# Antibody mutations against the exodeoxyribonuclease VII small subunit

The target, from Flammeovirgaceae: MKEFMGKQKEKISYESALKELEEIQLALEQNEVPVDELSEKVKRANFLLEYCQDLLHKTEEDVNKILNREGK

The starting antibody Fv: VH: QVQLQESGGGLVQPRGSLKLSCAASGFDFDDQDFNWVRQAPGKGLEWVARIRIEAIDYATYYADSVRDRFTISRDDSQSMLYLQMNNLKTEDTGIYYCVRRNYEDGQEYWGQGTTLTVSS VL: DIQLTQSPSSLAVSAGEKVTMNCKSSQNLSLLNLFGINIAWYRQKPGQSPKLLIYWGFFRHSGVPDRFTGSGSGTDFTLTISSVQAEDLAVYYCKQHSVKSTFGGGTKLEIK

Computed backbone of the complex, before any changes:
């Protein structure tokens, strides 16, 4: 029997993602991130930024379809 | 090393259709964003399309030049990426690269490309 | 859409020299003031697929030598090669990554 291939993907709300992003930004600005964690925090911030941008863009496309507008 | 293998390129007449495939191995396909990038002969790189991971409902994005003609899709169970191309134009001629990008760490790897020629 | 303008379009240098190339965006790309997170740099050697060198403005991709450095913010970004080597003969592209991506027109580097 083959193991099911799949990985539970992280799902977060837009509000939660923004809150975490702001916390990371503040910690970086105040020099409160240990040097050995810096790369991971920057990677997390980029992930959260892209996630928020995707959610906003998807919402914009959904609204445009309702208003019968072509996306650009 | 990671392997991406494009296929399905060829010679097509204008207004024709063609479907490109990209077979992936050696990594967790589910963790990757995928892009198609093309390069016309002797020209620079042009981004064509993107498909995101399941966590964001496989969101898709297209360059304006291909919107409504091209459809990017993925089959995570078979580790396959696709690009359906309809109403082809001579301007679509070029090498098409399959590109994977790890969503969390931003690292990116390119296939060898498959060539599309749109000519009457 | 965001446009990227690369300069110079081509240049030739001797091995061992320092090279700087620029990428200018039509819009501000610094979403976090501390990081140029939407810019990547690629090298395409003759006859080969492009290869990622720098992502998120300044992170080196796995296996990229430390002579390659990305920097910049806002609308102005640079790729620096501190001591050019013969294998660096290539075209270099910048790319912005938002929901849509855009490549610059490229900078061709030749070694004298």
């Amino acid at each position: 029997m083959k193991e099911f291939m799949g990985k539970q993907k992280e799902k977060i709300s837009y509000e939660s993602a923004l809150k975490e992003l702001e916390e990371i930004q503040l910690a970086l600005e105040q020099n409160e991130v240990p040097v050995d964690e810096l790369s991971e925090k920057v990677k997390r911030a980029n992930f959260l930024l892209e996630y928020c941008q995707d959610l906003l863009h998807k919402t914009e496309e959904d609204v445009n379809k309702i208003l019968n507008r072509e996306g650009k | 090393q990671v392997q991406l293998q494009e296929s399905g390129g060829g010679l097509v007449q204008p207004r024709g259709s063609l479907k490109l495939s990209c077979a992936a191995s050696g990594f967790d396909f589910d963790d990757q964003d995928f892009n198609w990038v093309r390069q016309a002969p002797g020209k620079g790189l042009e981004w064509v399309a993107r498909i995101r991971i399941e966590a964001i409902d496989y969101a898709t994005y297209y360059a304006d030049s291909v919107r409504d003609r091209f459809t990017i899709s993925r089959d995570d169970s078979q580790s396959m990426l696709y690009l359906q191309m309809n109403n082809l134009k001579t301007e679509d001629t070029g090498i098409y690269y399959c590109v994977r990008r790890n969503y969390e760490d931003g690292q990116e790897y390119w296939g060898q490309g498959t060539t599309l020629t749109v000519s009457s | 859409d965001i446009q990227l303008t690369q300069s110079p379009s081509s240049l030739a240098v001797s091995a061992g020299e320092k090279v700087t190339m620029n990428c200018k965006s039509s819009q501000n790309l610094s979403l976090l003031n501390l990081f140029g997170i939407n810019i990547a740099w690629y090298r395409q050697k003759p006859g080969q697929s492009p290869k990622l060198l720098i992502y998120w403005g300044f992170f080196r991709h796995s296996g990229v030598p430390d002579r390659f450095t990305g920097s910049g913010s806002g609308t102005d970004f640079t790729l620096t090669i501190s001591s050019v080597q013969a294998e660096d003969l290539a075209v270099y592209y910048c790319k912005q990554h938002s929901v849509k991506s855009t490549f610059g027109g490229g900078t061709k580097l030749e070694i004298k």

Antibody residues carry H: (heavy) or L: (light) and are numbered sequentially along each chain. Target residues have no prefix.

The site is mostly helical. The light chain covers a hydrophobic patch of Leu28, Val42 and Leu49, while the heavy chain meets Phe47, Tyr51, the acidic Glu50 and Asp54, and a lysine-rich loop. Every structure and binding effect here, however plausible, is computed rather than measured. Each round mutates the incumbent, the best design so far.

## Round 1: H:D30P and H:D57E

Q: Does binding survive H:D30P and H:D57E intact?

A: Yes, it is predicted to stay about level. H:Asp30 makes a backbone hydrogen bond to Lys9, and H:Asp57 grazes Lys58. Neither replacement holds a steady contact, so these links seem dispensable here. The incumbent stays.

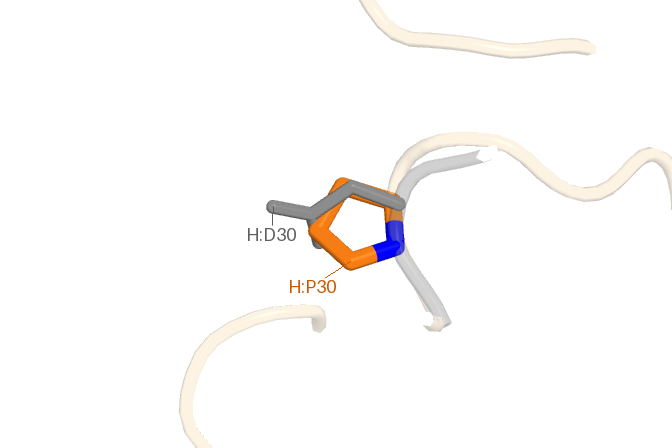
H:D30P, with the old binder overlaid on the new pose and no target residue near enough to draw; close-ups show old side chains gray, new ones orange and target residues blue. Dashes in these pictures mark polar contacts in a single prediction; some don't hold up in repeat predictions, and the text doesn't count them.

## Round 2: H:D31W and H:E104W

Q: Does the antibody bind better with H:D31W and H:E104W?

A: No, predicted binding is about the same. H:Trp31 trades salt bridges with Lys7 and Lys9 for packing against Gln8 and Lys9. H:Trp104 removes a like-charge pairing with Glu10 but only brushes Phe4. Gains and losses may cancel, and neither mutation is kept.

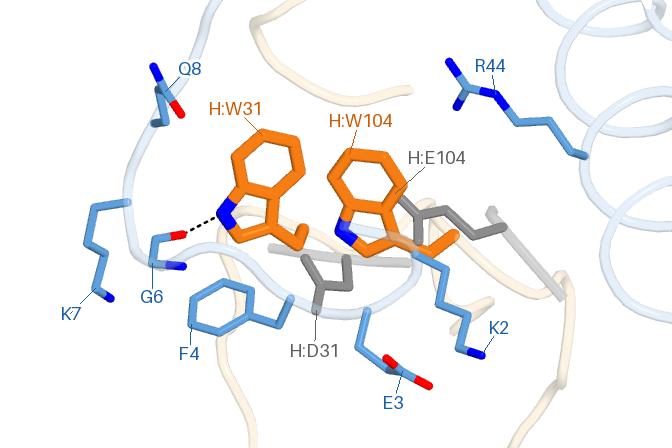
H:D31W and H:E104W with target residues including Phe4, Lys7 and Gln8.

## Round 3: H:D28L and L:L31I

Q: What should H:D28L and L:L31I do to complex formation?

A: They are predicted to leave it essentially unaffected. H:Leu28 gives up only a faint touch on Lys7, and L:Ile31, an isomer of leucine, keeps the hydrophobic contact with Leu49. The incumbent stays.

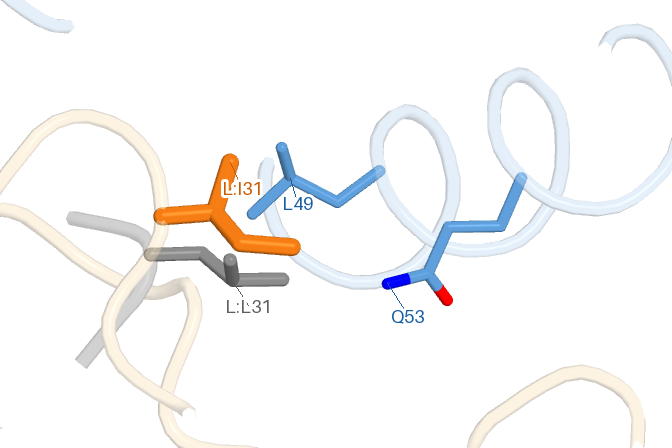
L:L31I beside Leu49 and Gln53.

## Round 4: H:D30Y and H:A55V

Q: Would H:D30Y and H:A55V disrupt binding?

A: No, modelled binding looks undisturbed, though the pose shifts. H:Tyr30 loses the hold on Lys9, which H:Val55 now meets, whereas H:Ala55 only skimmed Glu10, Lys11 and Tyr51. This edge of the site seems adaptable, and the incumbent stays.

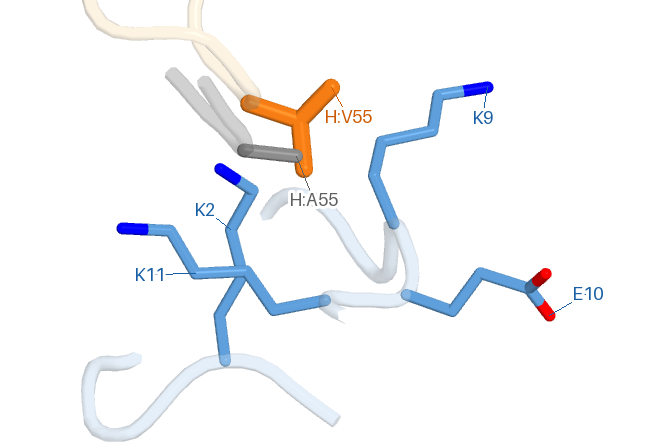
H:A55V with Lys2, Lys9, Glu10 and Lys11.

## Round 5: H:R101L and L:F59W

Q: Does binding survive H:R101L and L:F59W intact?

A: No, it is predicted to weaken, and the pair is dropped. H:Arg101 forms a salt bridge with Glu50, which leucine cannot do. L:Phe59 rests against Ser39 and Val42, where tryptophan may be too bulky. The variant has no reliable pose, and either mutation could be responsible.

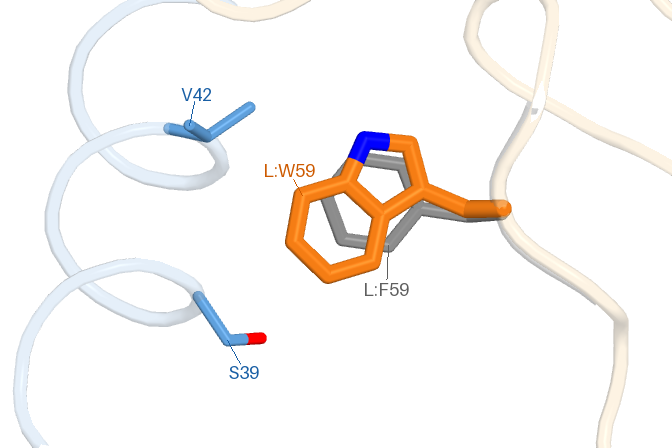
L:F59W near Ser39 and Val42, with the variant overlaid on the incumbent's pose.

## Round 6: L:L34F and L:F35L

Q: Does the antibody bind better with L:L34F and L:F35L?

A: Yes, predicted binding is better. L:Leu34 reached only Leu28, while L:Phe34 adds Val42. L:Leu35 keeps its predecessor's contacts with Leu28 and Val42 and adds Ala45. The swapped pair probably fits this hydrophobic patch more closely, and both enter the new incumbent.

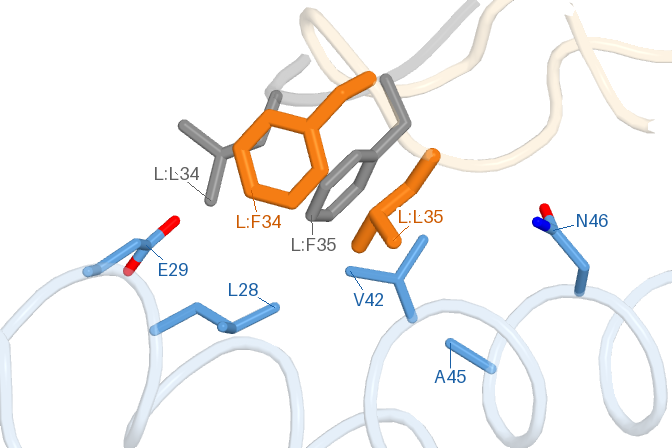
L:L34F and L:F35L with target residues including Leu28, Val42 and Ala45.

## Round 7: L:L35F and L:F59Y

Q: What should L:L35F and L:F59Y do to complex formation?

A: It is predicted to be disfavoured, so both are dropped. Replacing L:Leu35 puts two rings side by side, perhaps crowding Leu28, Val42 and Ala45. L:Tyr59 adds a hydroxyl where phenylalanine lies against Ser39, Val42 and Lys43. With the pose uncertain, neither explanation can be checked.

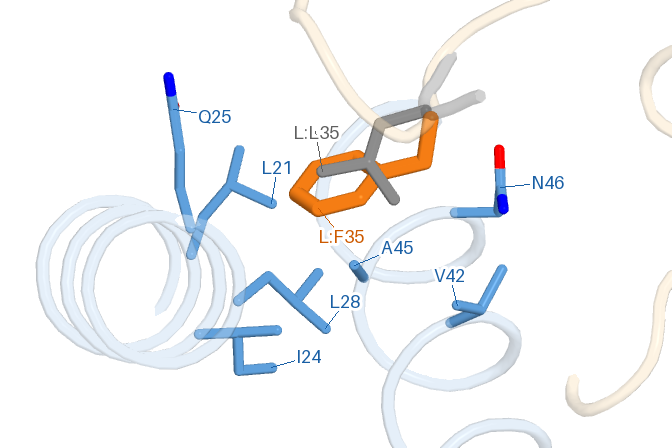
L:L35F with target residues including Leu28, Val42 and Ala45.

## Round 8: H:D57L and H:R101Y

Q: Would H:D57L and H:R101Y disrupt binding?

A: Yes, binding is predicted to suffer, and no dependable pose emerges. H:Asp57 loses its charge beside Lys58, and tyrosine cannot reproduce the salt bridge from H:Arg101 to Glu50. Both variants lacking that arginine fare worse, which suggests it matters, though neither isolates it. The incumbent stays.

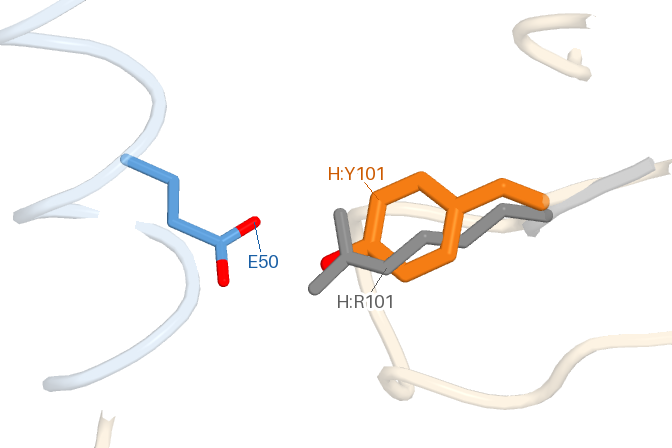
H:R101Y near Glu50, with the variant overlaid on the incumbent's pose.

## Round 9: L:F34V and L:F59Y

Q: Does binding survive L:F34V and L:F59Y intact?

A: No, modelled binding weakens and the placement becomes uncertain. Valine may be too short to cover Leu28 and Val42 as L:Phe34 does. Yet L:Tyr59, by Ser39, Val42 and Lys43, also appears in round 7 and could explain both results. Neither is kept.

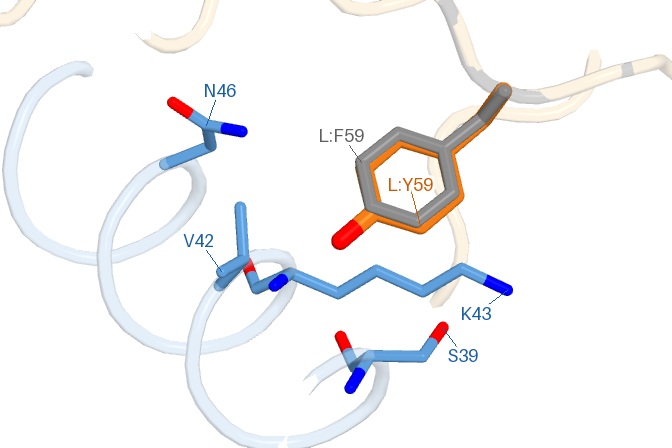
L:F59Y near Ser39, Val42, Lys43 and Asn46, with the variant overlaid on the incumbent's pose.

## Round 10: L:G36K

Q: Does the antibody bind better with L:G36K?

A: No, predicted binding is worse, with no trustworthy pose. L:Gly36 hydrogen-bonds to Asn46 through its backbone. A long side chain may not fit so close to the helix, or the loop may need glycine's flexibility. The glycine stays.

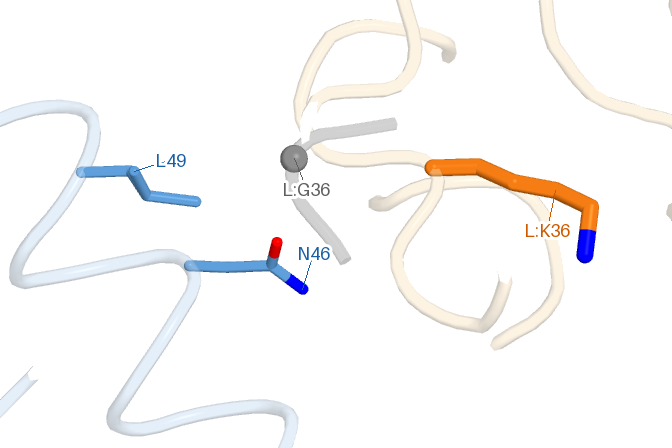
L:G36K near Asn46 and Leu49, with the variant overlaid on the incumbent's pose.

## Round 11: L:I39L and L:V99L

Q: What should L:I39L and L:V99L do to complex formation?

A: It is predicted to be favoured, and both join the incumbent. L:Leu99 meets His57 as valine did, perhaps more snugly given its longer reach. Neither residue at L:39 steadily touches the target. The contacts do not explain the gain.

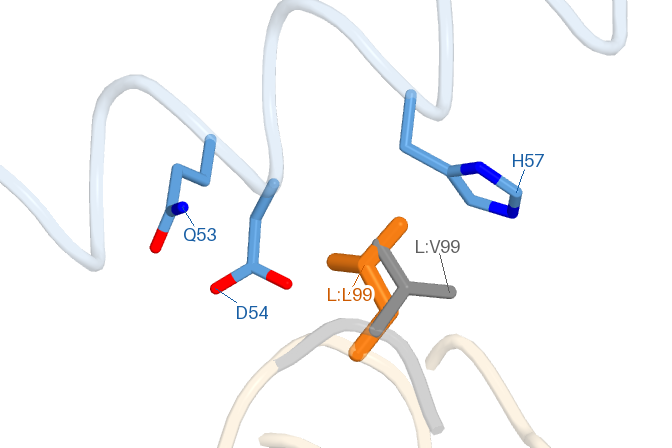
L:V99L with Gln53, Asp54 and His57.

## Round 12: H:Y103N and L:N38G

Q: Would H:Y103N and L:N38G disrupt binding?

A: Yes, severely, by prediction, and both are dropped. H:Tyr103 nestles against Phe47 and Tyr51, an aromatic surface that a small, polar asparagine is poorly suited to cover. L:Asn38 only grazes Glu50 and Gln53, but glycine could loosen its loop. No clear pose remains to separate these effects.

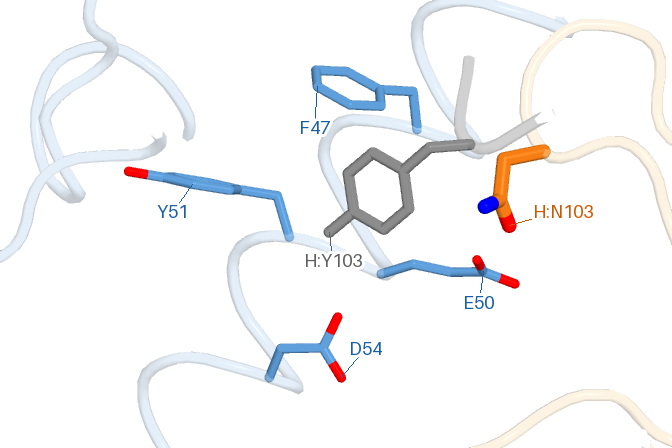
H:Y103N with Phe47, Glu50, Tyr51 and Asp54.

## Round 13: L:I37H and L:W56Y

Q: Does binding survive L:I37H and L:W56Y intact?

A: No, it is predicted to weaken greatly, with the pose left in doubt. L:Trp56 spans Lys43, Asn46 and Glu50 and hydrogen-bonds to the last, while L:Ile37 just brushes Asn46. The smaller ring at L:56 is a plausible cause, though the histidine may contribute. The incumbent stays.

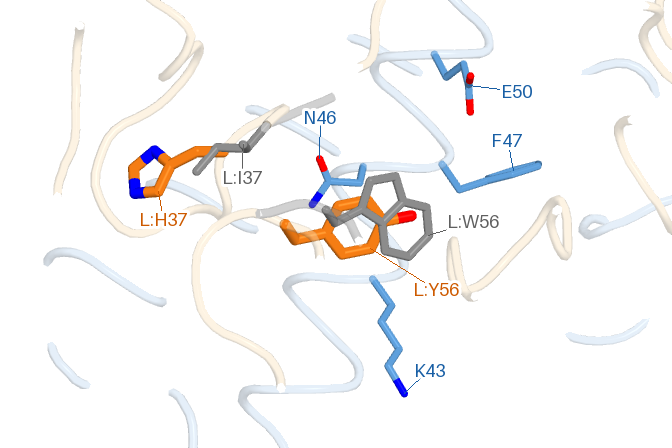
L:I37H and L:W56Y with Lys43, Asn46, Phe47 and Glu50.

## Round 14: H:R52N

Q: Does the antibody bind better with H:R52N?

A: Yes, predicted binding is far better, making this the new incumbent. The salt bridge from H:Arg52 to Asp54 becomes a hydrogen bond from asparagine. H:Arg50 now bridges both Glu50 and Asp54, and the H:Ala55 backbone bonds to Lys11, although H:Tyr61 and L:Trp56 lose hydrogen bonds to Asp54 and Glu50, respectively. Removing one bulky positive side chain probably lets its neighbour engage the acidic pair.

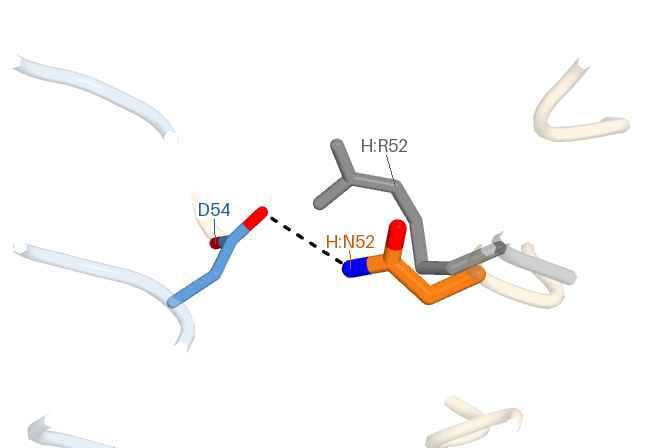
H:R52N beside Asp54.

## Round 15: H:Y103I and L:I37S

Q: What should H:Y103I and L:I37S do to complex formation?

A: It is predicted to be disfavoured, so neither is kept. H:Tyr103 contacts Phe47, Glu50 and Tyr51 and hydrogen-bonds to Asp54, but isoleucine retains only Phe47. L:Ser37 loses a faint touch on Asn46, and the bridge from H:Arg50 to Glu50 also goes. Losing tyrosine's ring and hydroxyl is the likelier cause.

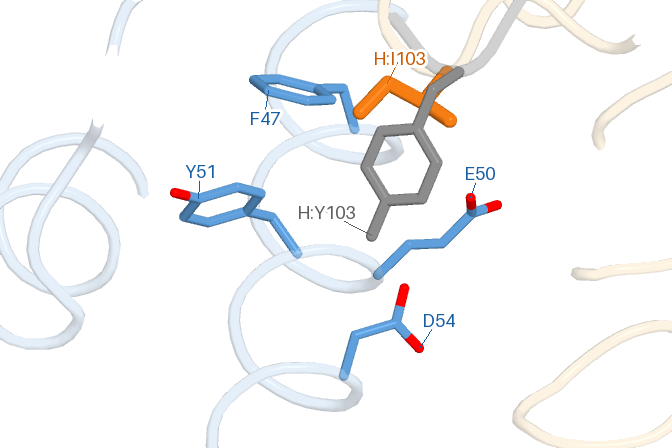
H:Y103I with Phe47, Glu50, Tyr51 and Asp54.

## Round 16: L:L31M and L:F34W

Q: Would L:L31M and L:F34W disrupt binding?

A: No, modelled binding is about unchanged. L:Met31 still meets Leu49, and L:Trp34 covers Leu28 and Val42 as phenylalanine did. Both positions seem to accept other large hydrophobic residues. The incumbent stays.

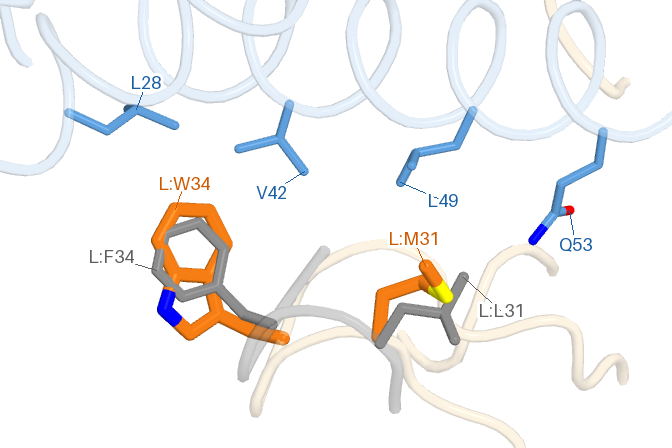
L:L31M and L:F34W with Leu28, Val42, Leu49 and Gln53.

## What this target wants

The best design comes from round 14 and carries L:L34F, L:F35L, L:I39L, L:V99L and H:R52N. It is predicted to bind far better than the start, with moderate confidence in the modelled interface.

Its sequence: VH: QVQLQESGGGLVQPRGSLKLSCAASGFDFDDQDFNWVRQAPGKGLEWVARINIEAIDYATYYADSVRDRFTISRDDSQSMLYLQMNNLKTEDTGIYYCVRRNYEDGQEYWGQGTTLTVSS VL: DIQLTQSPSSLAVSAGEKVTMNCKSSQNLSLLNFLGINLAWYRQKPGQSPKLLIYWGFFRHSGVPDRFTGSGSGTDFTLTISSVQAEDLAVYYCKQHSLKSTFGGGTKLEIK

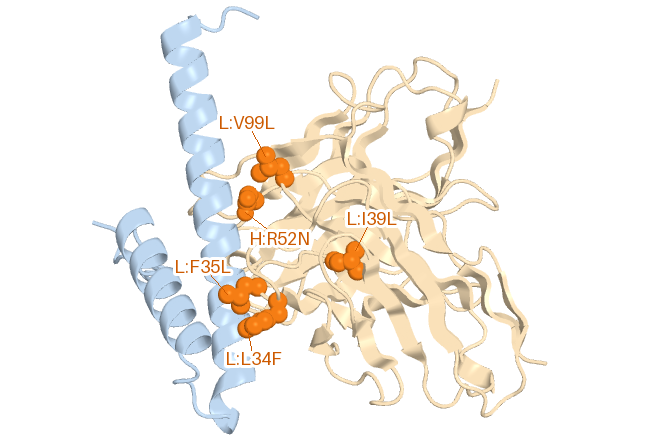
The final complex, target pale blue and antibody pale orange, with side chains that differ from the start as orange spheres.

Over the Leu28, Val42, Ala45 and Leu49 patch, the predictions favour a hydrophobic residue at L:31, an aromatic at L:34 and leucine at L:35. Along the helix, they favour glycine at L:36 by Asn46, tryptophan at L:56, phenylalanine at L:59 and leucine at L:99 by His57, the last alongside L:Leu39.

At Glu50 and Asp54, they favour arginines at H:50 and H:101 with a small, neutral hydrogen-bonding residue at H:52, while H:Tyr103 links these acids to Phe47 and Tyr51. Mutations facing the lysine-rich loop make little predicted difference.

The predictions argue against lysine at L:36 and a return to arginine at H:52. With less certainty, since those mutations come in pairs, they also discourage shrinking H:Tyr103, L:Trp56 or L:Phe34, enlarging L:Phe59, or removing the charge of H:Arg101.